# Side-chain swaps in a minibinder against a Clostridium ATP-cone protein

The target is an ATP-cone domain-containing protein from Clostridium, possibly a single domain of it: MYILKKDGTKEKFDTSKLKNSIINASNEINVNLNESDLNLLIKCIINVLLSINEEIISSYAVFGVTTDCLKKNGFKEVAKKYVNYCVLL

The starting design is a 69-residue minibinder: SAETNRTMKIYGKKFPDSAAIQLAIELIQEQQAKLAAAKGDKKLEAKLRQNIAKAYEELLGVAGFLLSQ

Backbone model:
Amino acid sequence: MYILKKDGTKEKFDTSKLKNSIINASNEINVNLNESDLNLLIKCIINVLLSINEEIISSYAVFGVTTDCLKKNGFKEVAKKYVNYCVLL
Amino acid sequence: SAETNRTMKIYGKKFPDSAAIQLAIELIQEQQAKLAAAKGDKKLEAKLRQNIAKAYEELLGVAGFLLSQ
């Protein structure tokens, strides 16, 4: 599965890069995600992305699904920080 | 514009509410309030306008993805 970035380039989907983005957002607001929470979030995100059934996924889809999974699993404040990071950085 | 607002309301009713869209709208509103308060600081005004433009781009990108589902 590949990610179509905003600049039109393709990047292989990297779960470690996604994990780091979530960890960075949680640390900024002093929320400690344990390994179980993080694994649950990654599983939620991957399952939704795979359900799209496309080889190339928009970076907007990754952003939207990640934010939805964070809110759905009770991490709304982390979701707000994640949105701020993705939009403002 | 009123037509843009009406279109987004109709779009939101056809697709499930997205946390990304809701939080991007909240971010836009926060940046607009900061922009109104930043009168006279041209560097800060430019940064805040850029932030608003980026947030709108994200919002439209996510909306486009949801529409394609």

The site is largely helical, and the binder meets it with two helices. On binder helix 2, Ala19 and Ala20 sit against target Thr67, Leu23 covers target Ala79, Lys80 and Val83, and Leu27 reaches target Val87 and Leu88. On binder helix 3, Glu58 pairs with target Lys6, Val62 touches target Phe63, and Phe65 rests on target Ile52 and Ala61.

All structures and binding changes here are computed predictions, not laboratory measurements. Each step makes one or two swaps in the best design so far.

## 1. Positions 27 and 54

Swapping leucine 27 to lysine and lysine 54 to arginine is predicted to be unfavorable to binding. Leu27 lies against target Asn84, Val87 and Leu88, while Lys54 only grazes the last two. The variant cannot be placed reliably, but a charge at 27 plausibly suits this mostly nonpolar patch poorly. Neither swap is kept.

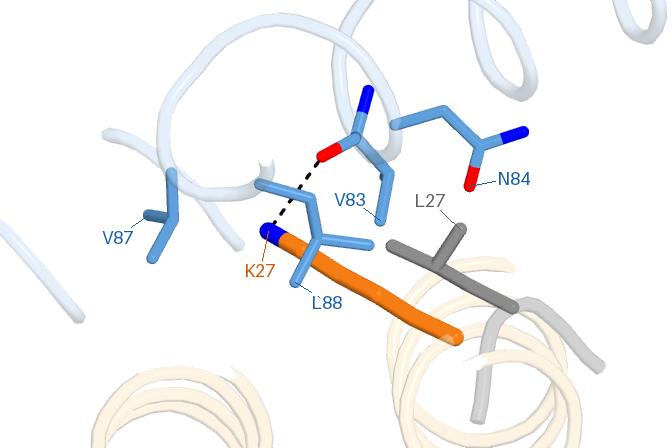
Leucine 27 to lysine, with the old side chain gray, the new one orange, and target Val83, Asn84, Val87 and Leu88 blue. Only one of the repeated predictions is pictured each time, with dashes for its possible hydrogen bonds; some don't hold up in repeat predictions, and the text doesn't count them.

## 2. Position 55

Following alanine 55 to leucine, the modelled complex is less stable. Ala55, on helix 3, just brushes target Val87. The leucine variant has no dependable binding position, so crowding is only a possible explanation. Alanine stays.

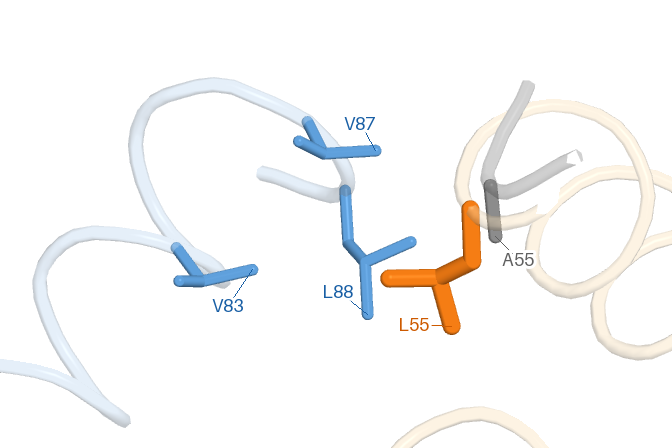
Alanine 55 to leucine, beside target Val83, Val87 and Leu88.

## 3. Position 54

With lysine 54 to arginine alone, the binder is predicted to grip the target far better. Lysine skims target Val87 and Leu88, whereas arginine settles against target Leu89, although binder Gln22 loses its hydrogen bond to target Lys71. Arginine's longer reach and flat guanidinium group may offer this loop more surface. The swap is carried forward, and it points to Lys27 as the liability in step 1.

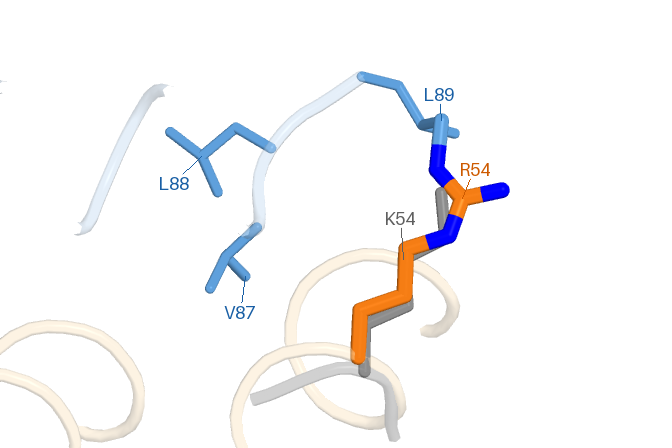
Lysine 54 to arginine, beside target Val87, Leu88 and Leu89.

## 4. Position 65

The predicted affinity of the phenylalanine 65 to tryptophan variant comes out far behind the best design so far. Phenylalanine rests on target Ile52 and Ala61, but tryptophan finds no lasting partner. The binder shifts, and its Ala20 loses contact with target Gly64 and a backbone hydrogen bond to target Asp68. The larger ring probably does not fit, and it is dropped.

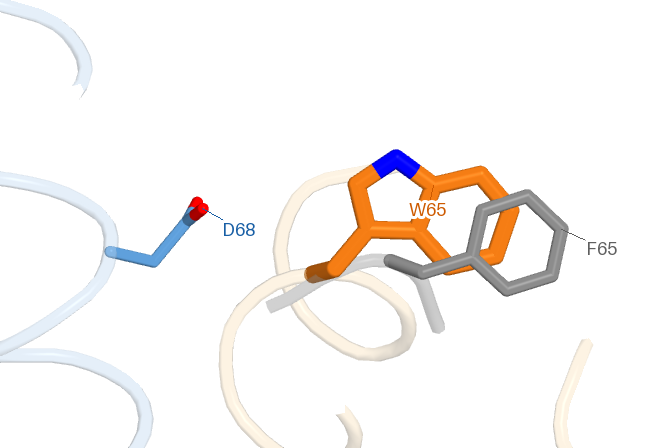
Phenylalanine 65 to tryptophan, with target Asp68 drawn and the old binder laid onto the new pose.

## 5. Positions 47 and 54

For lysine 47 to tyrosine with arginine 54 to threonine, the computed outcome is strongly negative for binding. Lys47 hardly reaches target Leu89, while Arg54 lies against it. No trustworthy arrangement emerges, though threonine is likely too short to replace arginine. Both swaps are discarded.

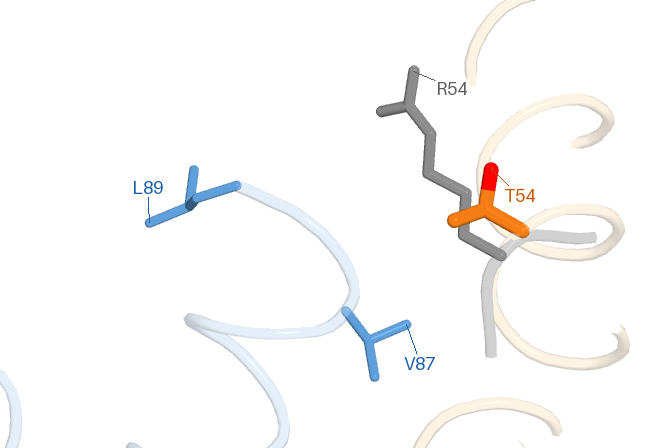
Arginine 54 to threonine, beside target Val87 and Leu89.

## 6. Positions 23 and 61

Predicted affinity following leucine 23 to valine and glycine 61 to phenylalanine turns out much lower. Leu23 spans target Ala79, Lys80 and Val83, and Gly61 lightly touches target Tyr60. Valine may underfill the first spot, or phenylalanine overfill the second, but the variant's placement is too uncertain to tell. Neither is retained.

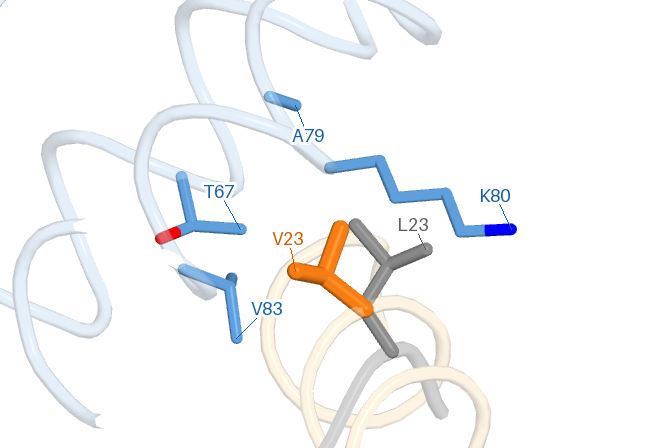
Leucine 23 to valine near target Thr67, Ala79, Lys80 and Val83, with the variant laid onto the earlier design's pose.

## 7. Positions 54 and 57

Arginine 54 to phenylalanine with glutamate 57 to isoleucine appears highly unfavorable to binding in the prediction. Arg54 leans on target Leu89 and Glu57 grazes target Tyr60; the new contacts cannot be assigned. Greater hydrophobicity does not seem sufficient here, even beside a leucine and an aromatic ring. The pair is set aside.

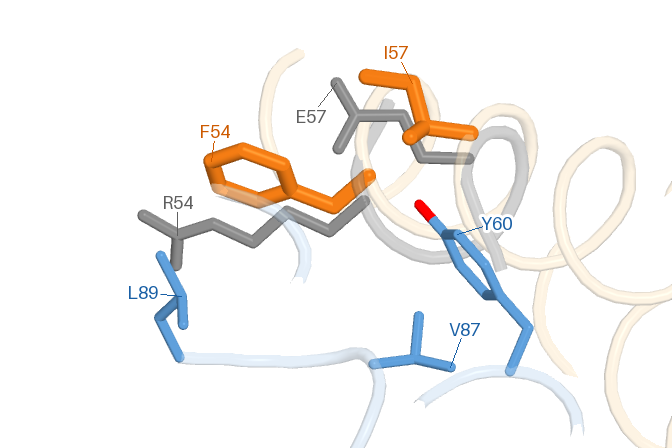
Arginine 54 to phenylalanine and glutamate 57 to isoleucine, beside target Tyr60, Val87 and Leu89.

## 8. Positions 58 and 65

After glutamate 58 to arginine and phenylalanine 65 to isoleucine, the computed complex is far less stable. Arg58 still touches target Tyr60 and Phe63 and hydrogen bonds to the backbone of target Cys86, but the salt bridge to target Lys6 is gone. Ile65 trades target Ile52 for Tyr60, and binder Glu3, Thr7 and Ile10 gain contacts. A positive charge near Lys6, the missing ring at 65, or both may outweigh those gains. Neither swap is kept.

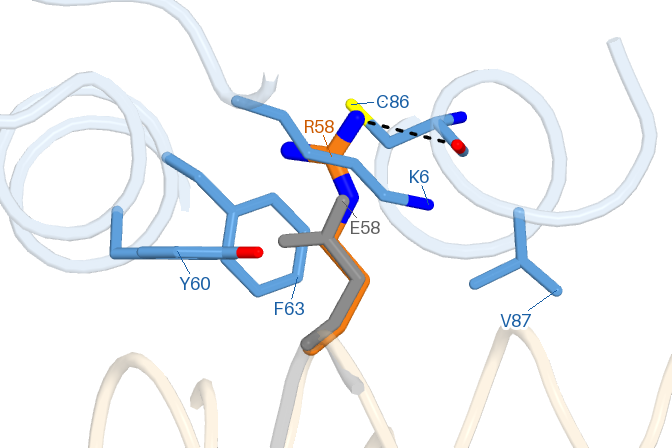
Glutamate 58 to arginine, among target Lys6, Tyr60, Phe63, Cys86 and Val87.

## 9. Position 20

With alanine 20 to tyrosine, the binder is expected to hold the target much more weakly. Alanine nestles against target Phe63, Gly64 and Thr67, and its backbone hydrogen bonds to target Asp68. Tyrosine extends the packing to target Val83 and Cys86 but loses that bond. A small residue probably lets the backbone approach closely, and alanine remains.

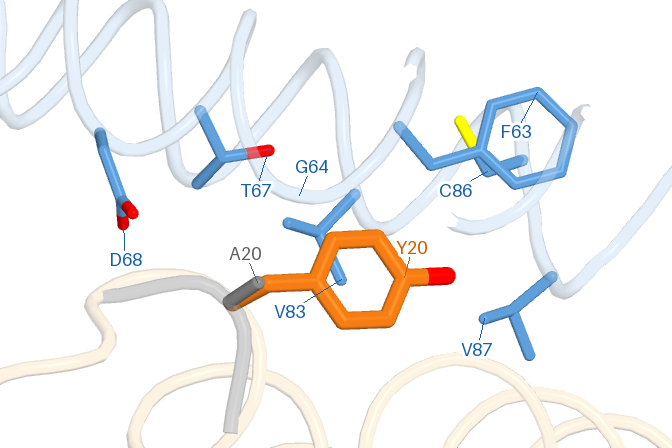
Alanine 20 to tyrosine, among target Phe63, Gly64, Thr67, Asp68, Val83 and Cys86.

## 10. Positions 55 and 61

The variant with alanine 55 to tyrosine and glycine 61 to valine falls far behind in predicted affinity. The original residues skim target Val87 and Tyr60, respectively, and the variant finds no convincing position. As in steps 2 and 6, extra bulk may hold helix 3 away from the target. Both swaps are dropped.

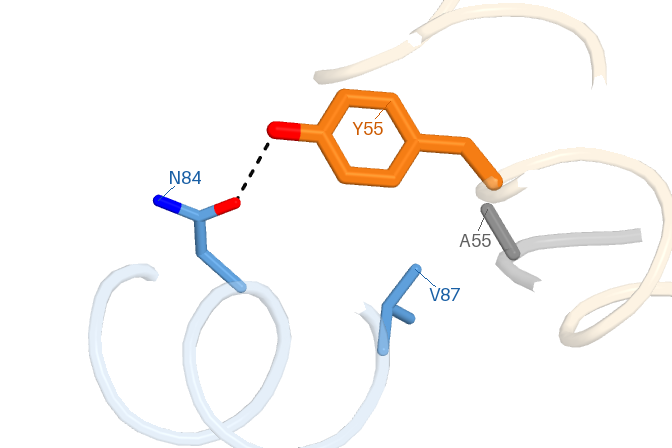
Alanine 55 to tyrosine, beside target Asn84 and Val87.

## 11. Position 65

Computed against the best design so far, phenylalanine 65 to aspartate is strongly negative for binding. A short, charged side chain replaces the ring that covers target Ile52 and Ala61. Its contacts are unresolved, but a carboxylate would presumably be a poor partner for these nonpolar residues. Phenylalanine stays.

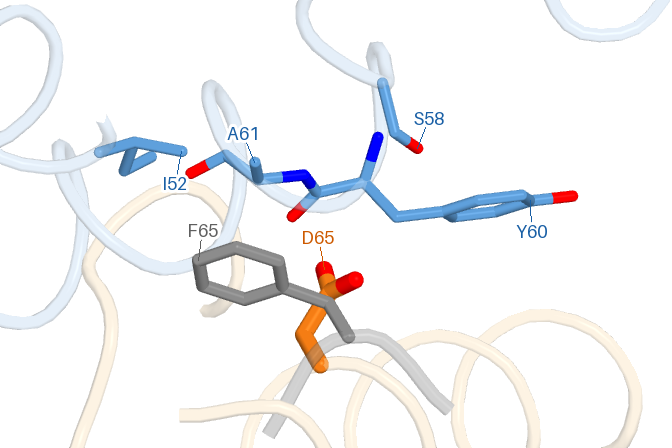
Phenylalanine 65 to aspartate near target Ile52, Ser58, Tyr60 and Ala61, with the variant laid onto the earlier design's pose.

## 12. Positions 47 and 55

Following lysine 47 to asparagine and alanine 55 to isoleucine, modelled affinity is much lower. Position 47 loses its faint touch on target Leu89. Ile55 presses on target Val87 and Leu88, while binder Leu27 loses its hold on that valine. Isoleucine may be displacing a useful neighbor, although its effect is not isolated. Neither swap goes forward.

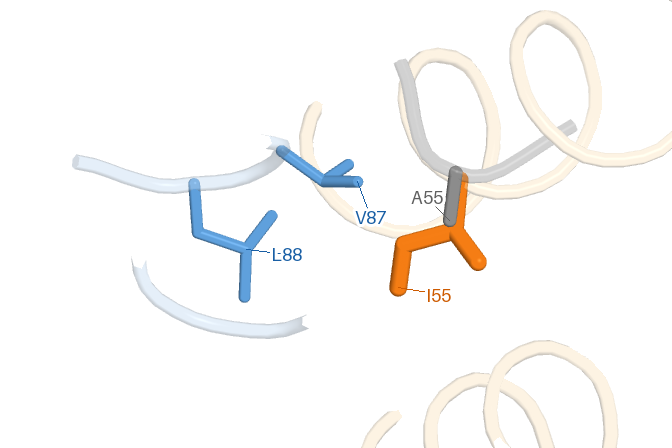
Alanine 55 to isoleucine, beside target Val87 and Leu88.

## 13. Positions 54 and 57

Placing arginine 54 to alanine and glutamate 57 to proline in the best design so far is predicted to be very unfavorable to binding. No reliable complex results. Alanine probably cannot reach target Leu89 as arginine does, and proline, which lacks a backbone amide hydrogen, may distort helix 3 near target Tyr60. The pair is discarded.

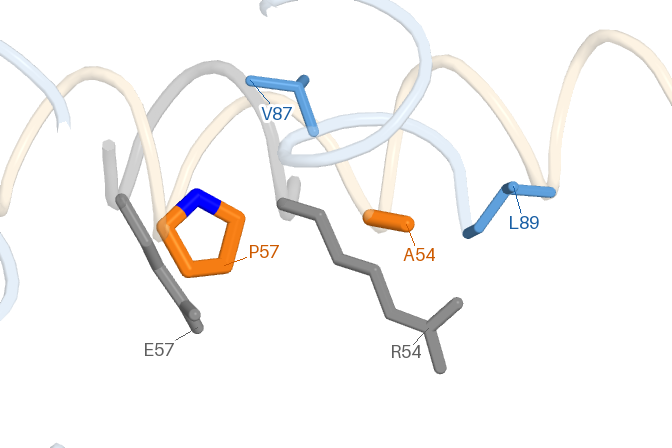
Arginine 54 to alanine and glutamate 57 to proline, beside target Val87 and Leu89.

## 14. Position 27

After leucine 27 to isoleucine, the modelled complex is much less stable. Isoleucine keeps the contacts with target Val87 and Leu88 and adds target Val83 and Asn84. However, binder Ala20 loses target Gly64 and its backbone bond to target Asp68. Branching next to the backbone may change how helix 2 sits, so that a local gain has a cost elsewhere. Leucine is retained.

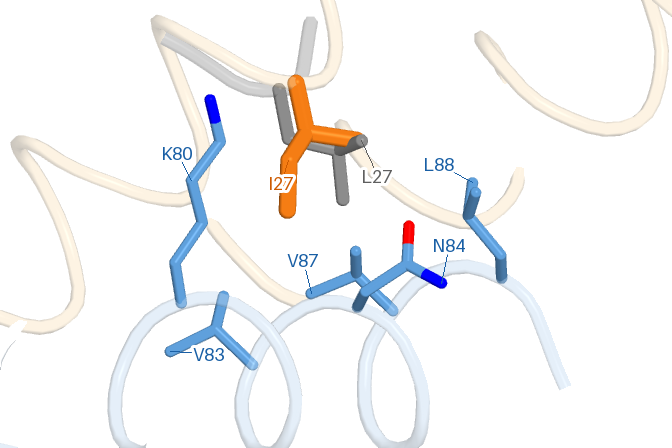
Leucine 27 to isoleucine, among target Lys80, Val83, Asn84, Val87 and Leu88.

## 15. Position 19

With alanine 19 to glutamate, the binder's predicted grip is far worse. Ala19 fits against target Thr67, Asp68 and Lys71, with its backbone hydrogen bonded to the aspartate. The variant has no well-defined placement; glutamate may crowd this spot and repel Asp68. Alanine stays.

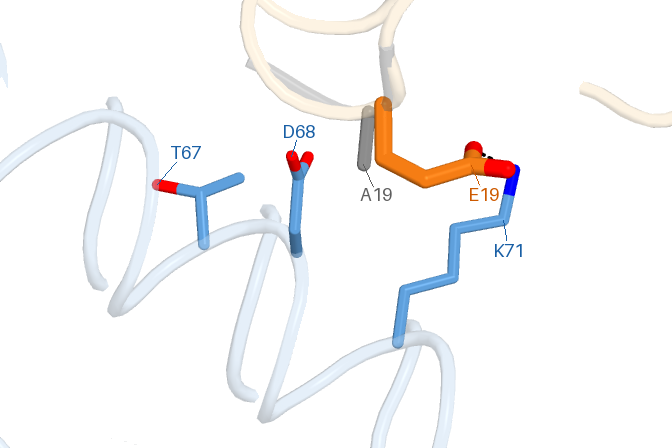
Alanine 19 to glutamate, beside target Thr67, Asp68 and Lys71.

## 16. Positions 23 and 58

The variant with leucine 23 to tyrosine and glutamate 58 to glutamine comes out ahead in predicted affinity. Tyr23 keeps target Ala79, Lys80 and Val83 and also reaches target Thr67 and Lys71. Gln58 preserves the packing on target Tyr60, Phe63 and Val87, and meets target Lys6 with a hydrogen bond in place of the salt bridge.

Elsewhere, binder Arg54 gains a hydrogen bond to the backbone of target Val87, binder Glu26 replaces Glu30 as the partner of target Lys80, and binder Ala20 leaves target Phe63. The tyrosine ring may fill its space more fully, but neither swap can be credited alone. Both are carried forward.

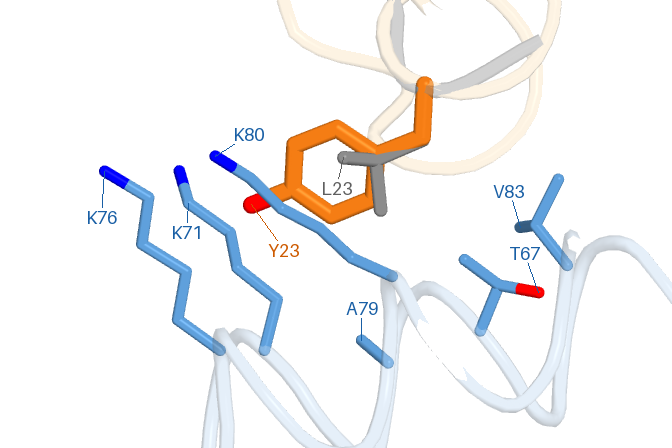
Leucine 23 to tyrosine, among target Thr67, Lys71, Lys76, Ala79, Lys80 and Val83.

## 17. Position 62

The computed effect of valine 62 to leucine is strongly negative for binding. Valine touches target Phe63, and leucine spreads onto target Tyr60 and Gly64 as well. Meanwhile, binder Ala19 loses target Thr67, binder Tyr23 loses target Lys71, and the backbone of binder Ala20 releases target Asp68. The longer side chain may pry helix 2 from its seat. Valine remains.

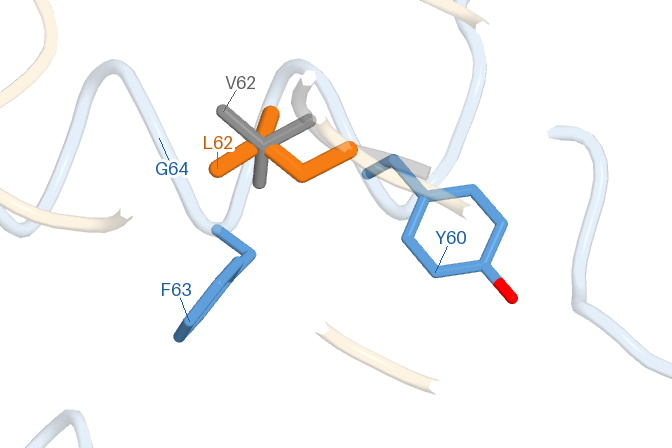
Valine 62 to leucine, beside target Tyr60, Phe63 and Gly64.

## 18. Positions 47 and 50

Predicted affinity following lysine 47 to glutamine and glutamine 50 to leucine is about unchanged. Lys47 brushes target Leu89 and Gln50 rests on it, while neither replacement makes a persistent contact. Binder Asn51 and Arg54 lose hydrogen bonds to the target backbone, and binder Ala20 regains target Phe63. The contacts do not clearly explain why the losses matter so little. The swaps are not adopted.

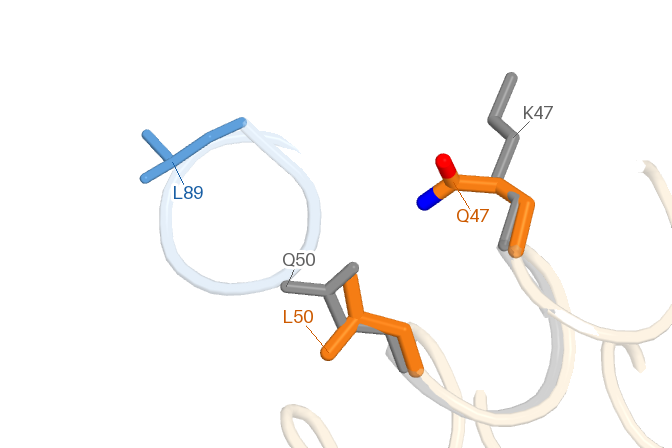
Lysine 47 to glutamine and glutamine 50 to leucine, beside target Leu89.

## 19. Positions 27 and 54

Leucine 27 to arginine with arginine 54 to lysine is predicted to be highly unfavorable to binding. Leu27 covers target Asn84, Val87 and Leu88, and Arg54 engages target Val87 and Leu89. The variant's contacts are uncertain, but it reverses step 3 and again puts a charge at 27, so both swaps may contribute. Neither is kept.

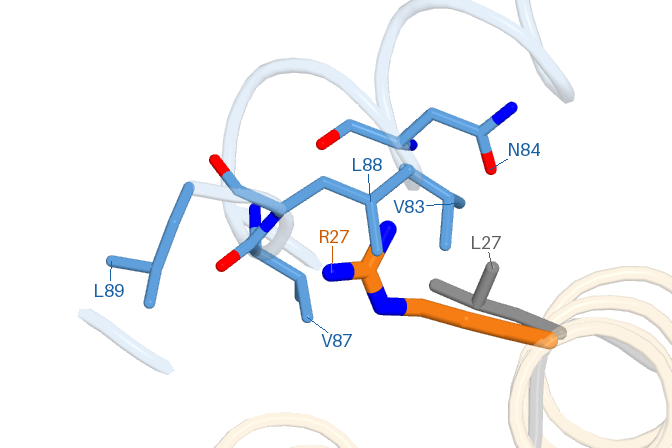
Leucine 27 to arginine near target Val83, Asn84, Val87, Leu88 and Leu89, with the variant laid onto the earlier design's pose.

## The final design and what the target favors

The best design overall comes from step 16. It carries leucine 23 to tyrosine, lysine 54 to arginine and glutamate 58 to glutamine, and is predicted to bind far better than the start, with a confidently modelled interface.

Final sequence: SAETNRTMKIYGKKFPDSAAIQYAIELIQEQQAKLAAAKGDKKLEAKLRQNIARAYEQLLGVAGFLLSQ

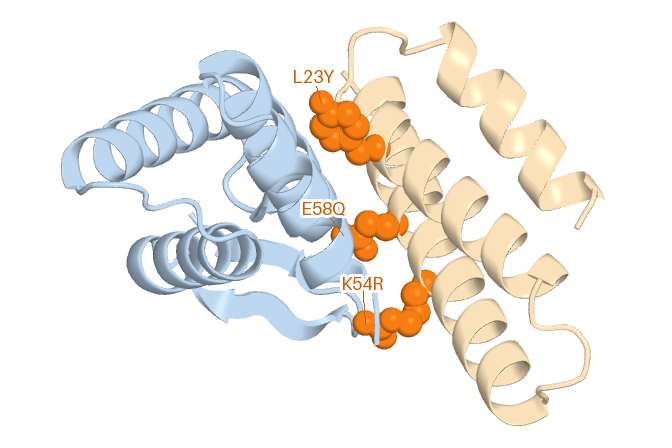
The final complex, with the target pale blue, the binder pale orange and the side chains that differ from the start as orange spheres.

On binder helix 2, the predictions favor alanine at 19 and 20, where the backbone hydrogen bonds to target Asp68. They favor a large side chain at 23, with tyrosine (tested only alongside Gln58) stretching from target Thr67 to Val83. At 27, facing target Val87 and Leu88, they prefer leucine to a positive charge and even to isoleucine.

On binder helix 3, arginine at 54, against target Val87 and Leu89, gives the clearest predicted gain. Position 58 suits glutamine or glutamate, which can pack on target Tyr60 and Phe63 while engaging target Lys6. Valine is favored at 62, against target Phe63, and phenylalanine at 65, over target Ile52 and Ala61.

The predictions argue against added bulk at binder positions 20, 55, 62 and 65, and probably at 61, which changes only in paired swaps. They also disfavor acidic residues at 19 and 65. Several variants gain local contacts yet lose the bond between binder Ala20 and target Asp68 and fare much worse, so this target appears to favor side chains sized to keep both binder helices closely seated.